# Notebook: a minibinder against a DUF596 domain-containing protein

The target is a DUF596 domain-containing protein from Gammaproteobacteria.

Target sequence: MHPAEFSFADRREIFFWALTRLLKEGRIKLAKHGKFLEGSVDEQVERFRQAFPKTEEEMEDGIWFFDESCPGGAVWVLEDGSLEWT

Starting binder, the first parent: SSKLKRLKKILRKGLFALFYNFGVTPVIAKALEEDEEEDDEEIEKIIEDIKEAAAIRAELLRDLIKKEGPDSPKGKKYQKALDAVEAIIKED

The predicted pose of the binder on its target:
């Protein structure tokens, strides 16, 4: 499913680039247990970096995003200002 | 196009779940930013590939939930993942 030329570390940095951009542009917010995460975008991204798995095995092919150690999930801010919870 | 709008809805439902394959992250980010028309046939193939992968994942997740028990911490994690994957499969 992923290109063989991208290392785990490369893919992690691409994820954080996309996450940071979407948050700074106001296109998503992060939430956990029905509550938006507090703090600046940079503080939230740093919290996510600290929690992010150190190994590809711990990611469980993406299942880790549903683990309790994951700081939050995406809530989309649509063009009309409404929220789409995922 | 209507196929592009459909793809964008699917990507919104599964952004983080689809990141389990980090190799698609740049494609997903680009698709979410661009309003350019894409080849409808290519977009439909991408949607079909995503739904096929989601169906395979859903079957794996059901087996894992049975193995771990739905009330265990891992079972609850797998159930949340299954719910997200099934939402992707069902998106028209």
């Amino acid at each position: 499913m992923h290109p063989a030329e991208f290392s785990f570390a490369d893919r992690r940095e691409i994820f954080f680039w996309a996450l940071t951009r979407l948050l700074k542009e106001g296109r998503i917010k992060l939430a956990k247990h029905g509550k938006f995460l507090e703090g600046s975008v940079d503080e939230q991204v740093e919290r996510f970096r600290q929690a992010f798995p150190k190994t590809e095995e711990e990611m469980e092919d993406g299942i880790w995003f549903f683990d309790e150690s994951c700081p939050g999930g995406a809530v989309w801010v649509l063009e009309d200002g409404s929220l789409e919870w995922t | 196009s209507s196929k592009l709008k459909r793809l964008k809805k699917i990507l919104r439902k599964g952004l983080f779940a689809l990141f389990y394959n980090f190799g698609v992250t740049p494609v997903i980010a680009k698709a979410l930013e661009e309003d350019e028309e894409e080849d409808d046939e290519e977009i439909e193939k991408i949607i079909e590939d995503i739904k096929e992968a989601a169906a395979i994942r859903a079957e794996l997740l059901r087996d894992l939930i049975k193995k771990e028990g739905p009330d265990s911490p891992k079972g609850k994690k797998y159930q949340k993942a299954l719910d997200a994957v099934e939402a992707i499969i069902k998106e028209d």

The structures and binding effects below are all expectations from a structure prediction model, not measurements, and real binding may differ.

## 1. Mutant Ala17→Met / Val24→Ser

Binder Ala17, on helix 2, only grazes the target's Phe66. Val24, in the loop after that helix, has no lasting contact with the target. For Ala17→Met / Val24→Ser, the model expects binding to rise, and both replacements enter the parent. Met17 now lies against target Gly62 and Phe66, and Ser24 rests on target Phe6. The longer, apolar methionine probably covers more surface, though the pair's gain can't be divided between them.

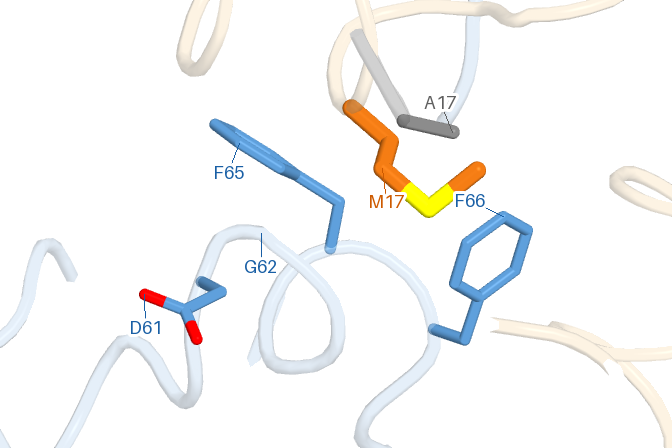
Close-up of Ala17→Met, with target residues Asp61, Gly62, Phe65 and Phe66. Each close-up shows one of several predicted models, with close polar atoms joined by dashes; a bond that most other predictions lack is treated as absent in the text.

## 2. Mutant Phe16→Lys

Binder Phe16, on helix 2, fills an apolar pocket of the target formed by Phe15, Leu19, Ile28, Leu30, Phe48, Phe65, Gly73 and Ala74. The Phe16→Lys variant is likely to bind the target less avidly than the parent, which stays unchanged. Lys16 touches only Phe65 and Phe66. It gives up most of the pocket and finds no polar partner in exchange, a likely reason for the loss.

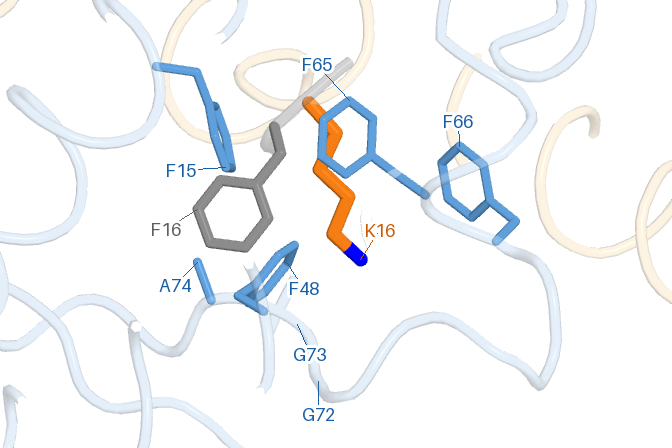
Close-up of Phe16→Lys, with target residues Phe15, Phe48, Phe65, Phe66, Gly72, Gly73 and Ala74.

## 3. Mutant Lys77→Ile

Lys77, on helix 5 of the binder, forms salt bridges with target Glu60 and Asp67 and lies along Ile63 and Phe66. Checked in silico, Lys77→Ile looks like a wash, and the parent keeps its lysine. Ile77 still touches target Phe66 and Asp67 but has no charge to pair with the acids. Those salt bridges seem to add little overall, perhaps because apolar contact with Phe66 persists.

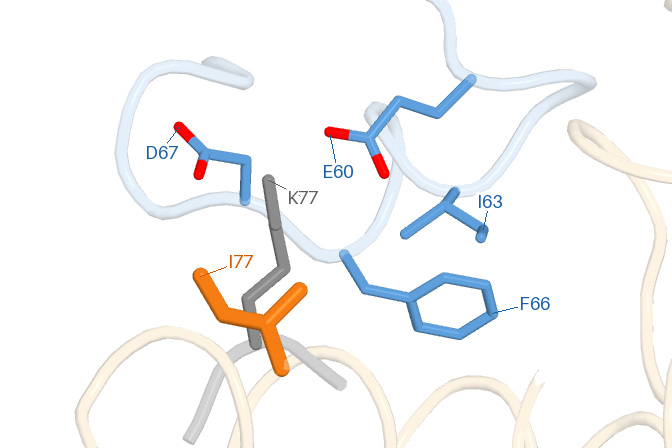
Close-up of Lys77→Ile, with target residues Glu60, Ile63, Phe66 and Asp67.

## 4. Mutant Glu33→Phe

Glu33 sits on helix 3 of the binder and, in the current parent, has no lasting contact with the target. Glu33→Phe greatly improves predicted binding and joins the parent. Phe33 settles against target Trp17, Ala18, Arg21 and Leu22, while binder Phe19 shifts from Leu22 toward Ile14 and Phe15. A large aromatic ring probably suits this mostly apolar patch far better than a carboxylate that was touching nothing.

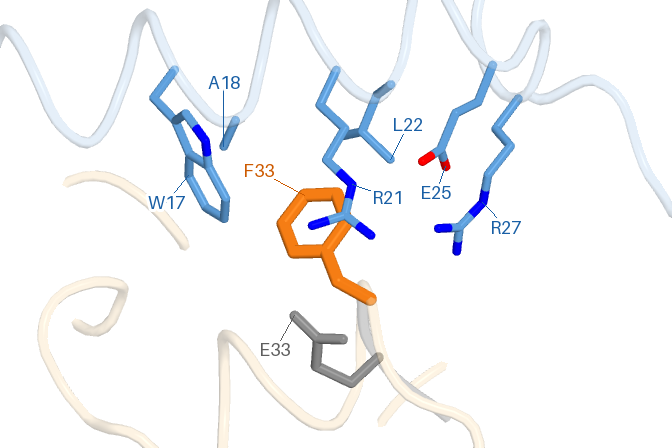
Close-up of Glu33→Phe, with target residues Trp17, Ala18, Arg21, Leu22, Glu25 and Arg27.

## 5. Mutant Tyr20→Asn / Tyr78→Arg

Binder Tyr20, on helix 2, nestles among target Phe8, Arg11, Phe52, Met59, Asp61 and Phe65, and its backbone hydrogen-bonds to Arg11. Tyr78, on helix 5, hydrogen-bonds to target Glu60 and rests on Ile63. For Tyr20→Asn / Tyr78→Arg, the model expects binding to fall steeply, so neither is kept. Asn20 retains the backbone bond but otherwise meets only Met59. Arg78 keeps Ile63 and forms a salt bridge with Glu60. The emptied aromatic site at 20 is the likelier culprit, though the two were not tried apart.

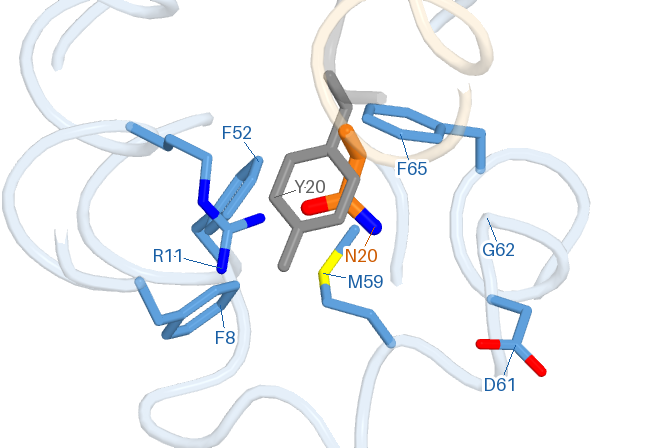
Close-up of Tyr20→Asn, with target residues Phe8, Arg11, Phe52, Met59, Asp61, Gly62 and Phe65.

## 6. Mutant Phe16→Tyr / Phe33→Glu

This mutant alters the pocket-filling Phe16 and returns position 33, where Phe33 covers target Trp17, Ala18, Arg21 and Leu22, to glutamate. The Phe16→Tyr / Phe33→Glu variant is likely to bind the target far less avidly than the parent, which stands. Tyr16 keeps much of the pocket and hydrogen-bonds to the backbone of target Gly72 and Ala74, but loses Leu19, Ile28 and Leu30. Glu33 has only a salt bridge with Arg21. Losing apolar cover at 33 probably matters, while the tyrosine's share is unclear.

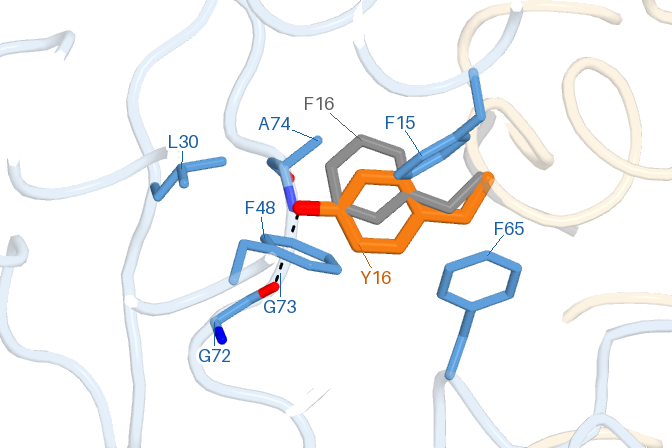
Close-up of Phe16→Tyr, with target residues Phe15, Leu30, Phe48, Phe65, Gly72, Gly73 and Ala74.

## 7. Mutant Phe19→Leu / Ala29→Leu

Phe19, on helix 2 of the binder, leans on target Ile14, Phe15 and Ala18. Ala29, on helix 3, makes no lasting contact. Checked in silico, Phe19→Leu / Ala29→Leu looks like a binder upgrade, and both leucines pass into the parent. Leu19 keeps Phe15 and Ala18, while Leu29 takes up the contact with Ile14. Two mid-sized apolar side chains may share this surface better than one large and one small, but only the pair is tested.

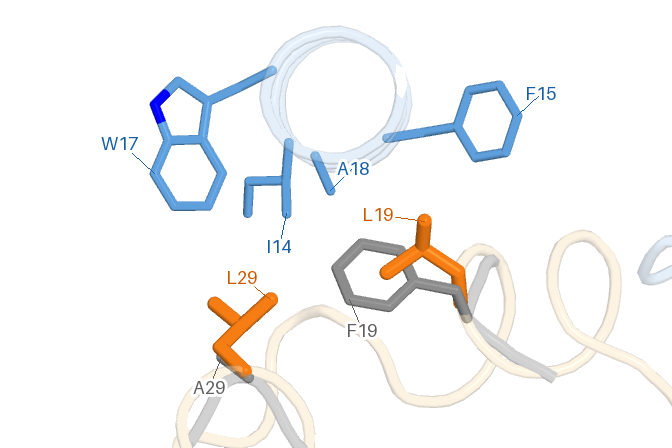
Close-up of Phe19→Leu / Ala29→Leu, with target residues Ile14, Phe15, Trp17 and Ala18.

## 8. Mutant Phe16→Glu / Leu29→Ile

Phe16 still occupies its apolar pocket, and the new Leu29 rests on target Ile14. Phe16→Glu / Leu29→Ile has no clear effect on predicted binding, and the parent is retained. Glu16 touches only Phe15 and Phe65 but hydrogen-bonds to the backbone of target Ala74. Ile29 moves from Ile14 to Trp17. The new hydrogen bond may partly repay the lost packing, which Lys16 could not do, yet the contacts don't fully explain so even a result.

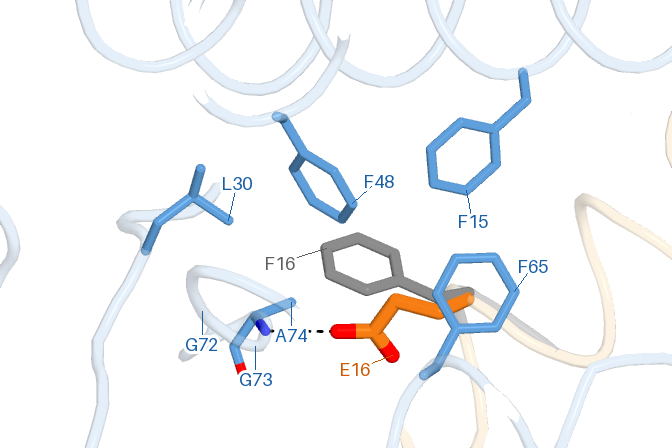
Close-up of Phe16→Glu, with target residues Phe15, Leu30, Phe48, Phe65, Gly72, Gly73 and Ala74.

## 9. Mutant Ala81→Asp

Binder Ala81, on helix 5, sits close against target Ile63 and Phe66. For Ala81→Asp, the model expects binding to drop heavily, and alanine remains in the parent. Asp81 still meets Phe66 but not Ile63, and binder Lys13, Arg57 and Lys77 lose salt bridges with target Glu84, Asp61 and Glu60 respectively. A negative charge is probably a poor match for this apolar spot, which has acidic target residues nearby.

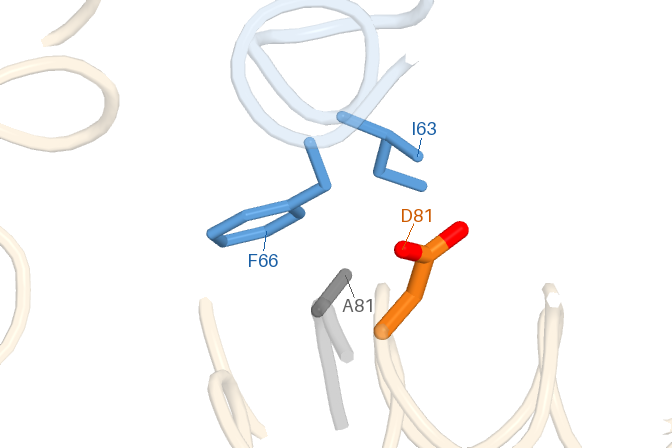
Close-up of Ala81→Asp, with target residues Ile63 and Phe66.

## 10. Mutant Phe33→Lys / Arg57→Val

Phe33 covers target Trp17, Ala18, Arg21 and Leu22. Arg57, on helix 4 of the binder, holds target Asp61 through a salt bridge and a hydrogen bond to its backbone. The Phe33→Lys / Arg57→Val variant is likely to bind the target much less avidly than the parent, which is unchanged. Lys33 reaches only Arg21, a residue of like charge, and Val57 has just a glancing contact with target Met1. Both sites lose their main partners, so the blame can't be apportioned.

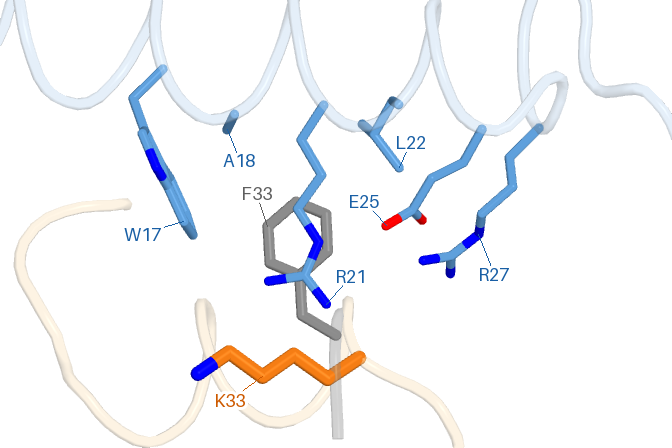
Close-up of Phe33→Lys, with target residues Trp17, Ala18, Arg21, Leu22, Glu25 and Arg27.

## 11. Mutant Phe33→Trp

The same binder phenylalanine is now exchanged for a larger aromatic. Checked in silico, Phe33→Trp looks like a wash, and Phe33 stays in the parent. Trp33 keeps all four target neighbors, Trp17, Ala18, Arg21 and Leu22, and adds a hydrogen bond to Glu25. The site seems to accept either ring, with the extra bond bringing no visible benefit.

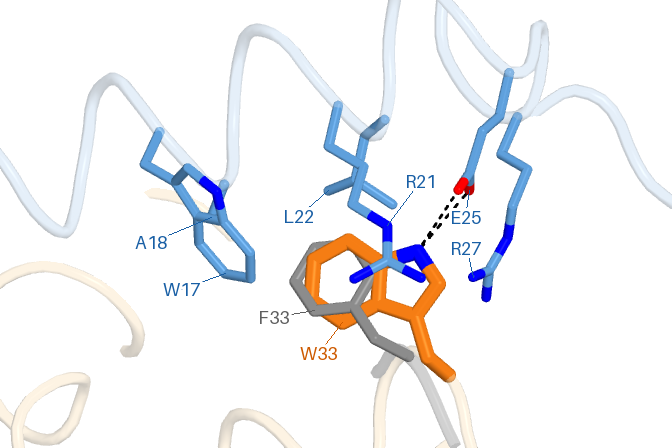
Close-up of Phe33→Trp, with target residues Trp17, Ala18, Arg21, Leu22, Glu25 and Arg27.

## 12. Mutant Tyr20→Ser / Leu32→Tyr

Tyr20 fills its largely aromatic site on the target. Leu32, on helix 3 of the binder, hydrogen-bonds to target Arg27 through its backbone. Tyr20→Ser / Leu32→Tyr severely weakens predicted binding, and the parent holds both original residues. Ser20 has only faint contacts and loses the backbone bond to Arg11, while Tyr32 lies on target Arg27 and Trp76. Serine is probably too small to fill the space tyrosine leaves, although Tyr32 may contribute to the loss.

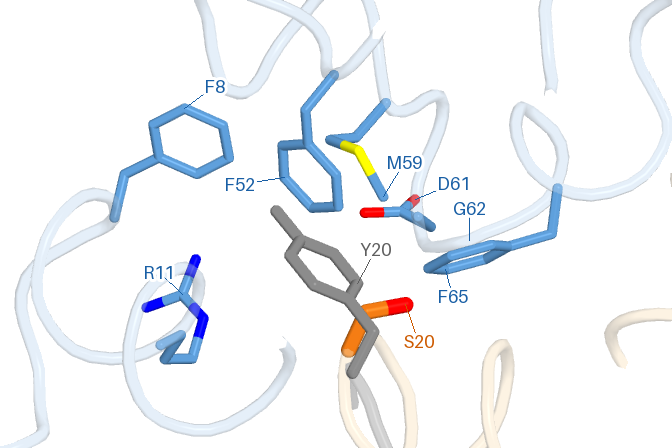
Close-up of Tyr20→Ser, with target residues Phe8, Arg11, Phe52, Met59, Asp61, Gly62 and Phe65.

## 13. Mutant Leu29→Ser / Lys77→Tyr

Leu29 rests on target Ile14, and Lys77 pairs with Glu60 and Asp67 beside Ile63 and Phe66. For Leu29→Ser / Lys77→Tyr, the model expects binding to fall, so the parent keeps leucine and lysine. Ser29 makes no lasting contact, and Tyr77 touches only target Phe66 and Asp67. The small, polar serine abandons an apolar contact, a plausible cause, but tyrosine's part can't be separated.

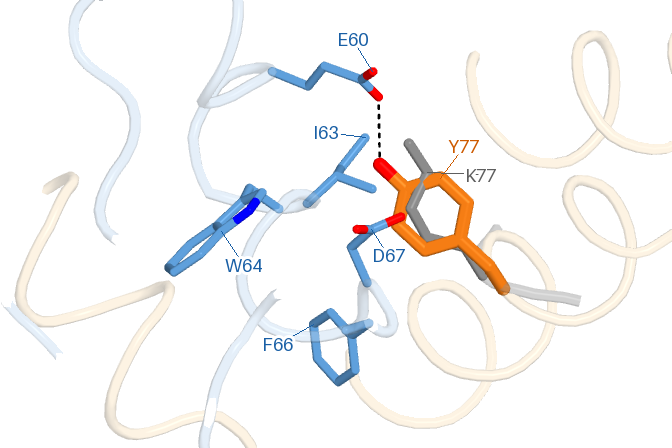
Close-up of Lys77→Tyr, with target residues Glu60, Ile63, Trp64, Phe66 and Asp67.

## 14. Mutant Leu15→Phe / Leu32→Ile

Leu15, on helix 2 of the binder, lies against target Leu22, Ile28 and Trp76, and Leu32 offers its backbone to Arg27. The Leu15→Phe / Leu32→Ile variant is likely to bind the target about as well as the parent, which is kept. Phe15 loses Ile28 but holds Leu22 and Trp76. Ile32 retains the backbone bond and gains Leu22. Both replacements stay apolar, which may be why little changes.

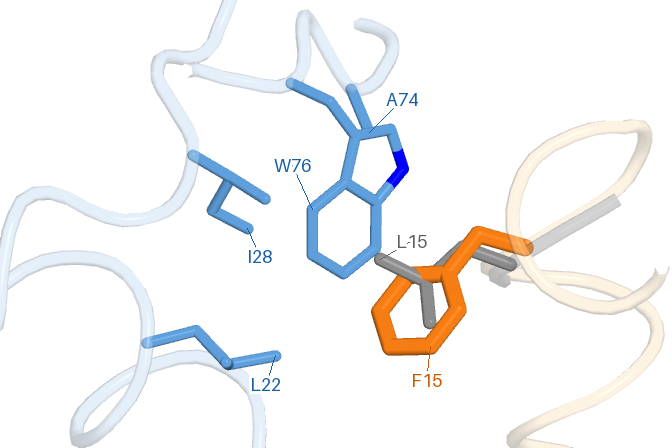
Close-up of Leu15→Phe, with target residues Leu22, Ile28, Ala74 and Trp76.

## 15. Mutant Lys77→Ala

Lys77 is shortened this time, removing its reach to target Glu60, Ile63, Phe66 and Asp67. Checked in silico, Lys77→Ala looks neutral, and the lysine stays in the parent. Ala77 makes only slight contact with Phe66 and Asp67, but binder Lys74 forms salt bridges with both Glu60 and Asp67. That neighboring positive charge may compensate for the missing one.

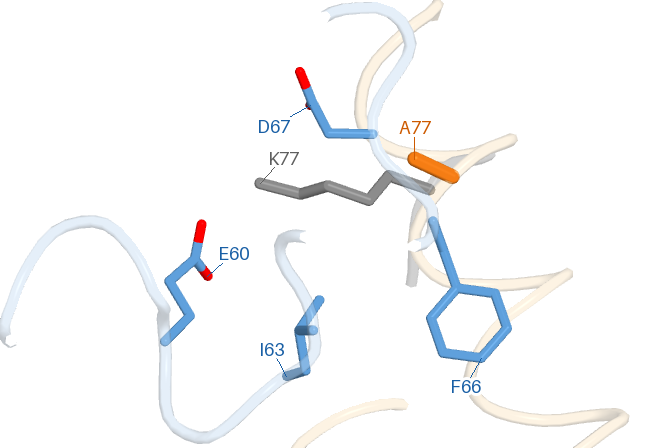
Close-up of Lys77→Ala, with target residues Glu60, Ile63, Phe66 and Asp67.

## 16. Mutant Leu15→Tyr

Leu15 again lies against target Leu22, Ile28 and Trp76. Leu15→Tyr drastically weakens predicted binding, and leucine remains in the parent. Tyr15 keeps Leu22 and Trp76 and loses Ile28, just as Phe15 does, so these contacts alone don't explain the drop. The added hydroxyl, with no polar partner here, is a possible cause.

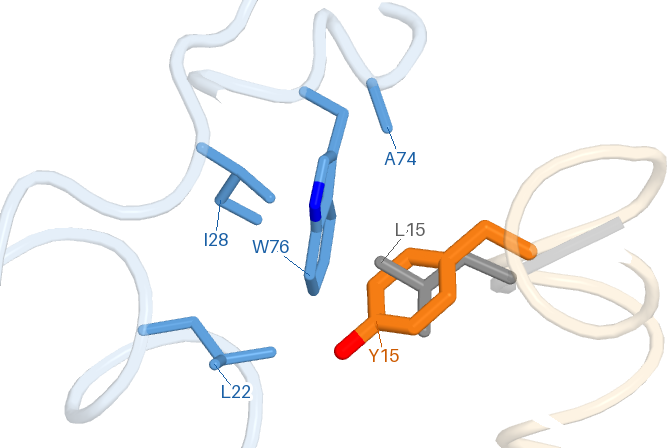
Close-up of Leu15→Tyr, with target residues Leu22, Ile28, Ala74 and Trp76.

## 17. Mutant Asn21→Leu

Binder Asn21, on helix 2, hydrogen-bonds through its side chain to the backbone of target Asp61. For Asn21→Leu, the model expects binding to hold, and the parent keeps asparagine. Leu21 rests on Asp61 without that bond. Apolar contact may make up for the lost hydrogen bond.

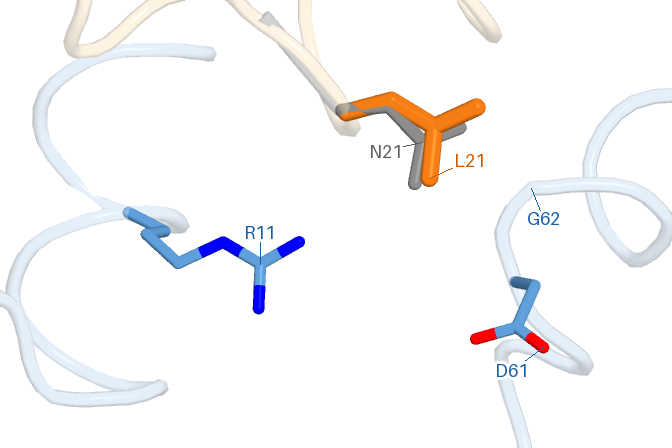
Close-up of Asn21→Leu, with target residues Arg11, Asp61 and Gly62.

## The best design

The best design is the parent left by the Phe19→Leu / Ala29→Leu mutant. It carries Ala17→Met, Phe19→Leu, Val24→Ser, Ala29→Leu and Glu33→Phe, and its predicted binding is far stronger than the starting binder's.

Final binder: SSKLKRLKKILRKGLFMLLYNFGSTPVILKALFEDEEEDDEEIEKIIEDIKEAAAIRAELLRDLIKKEGPDSPKGKKYQKALDAVEAIIKED

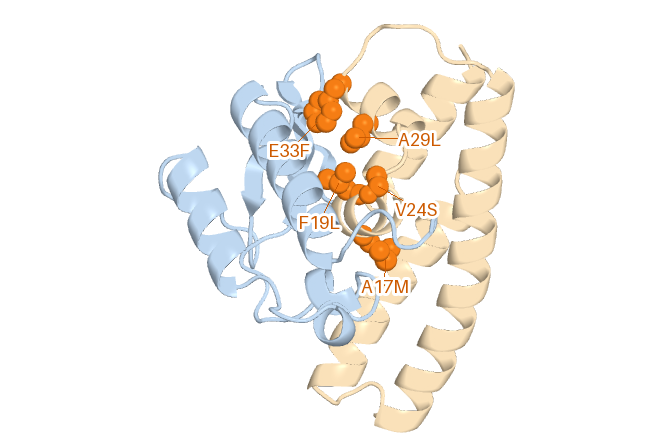
The whole final complex, target pale blue and binder pale orange, with side chains that differ from the start as orange spheres.

## What this target wants from a binder

The predictions favor a largely apolar binder face on helices 2 and 3. Position 33 has the clearest lesson: an aromatic ring, Phe or Trp, suits the target's Trp17–Leu22 patch, while Glu is much poorer and Lys fares badly in a paired test. Position 15 favors Leu and appears to tolerate Phe, but not Tyr.

Position 20 appears to need its tyrosine, since both small polar substitutes coincide with large losses, each alongside a second change. At 16, Phe fills the pocket well and Lys is worse; Glu passes in a paired test, so the site isn't strictly apolar. Leucines at 19 and 29 and methionine at 17 are favored, with credit shared within their pairs.

On helix 5, position 81 should stay small and uncharged, as Asp is strongly disfavored. Lys77 can become Ile or Ala at little predicted cost, and Asn21 can become Leu, so neither side chain's polar contacts look essential. Arg57 may matter for holding Asp61, but it is never tested alone. Above all, the predictions advise against trading well-packed apolar or aromatic side chains for small polar ones, or placing a charge where it finds no partner.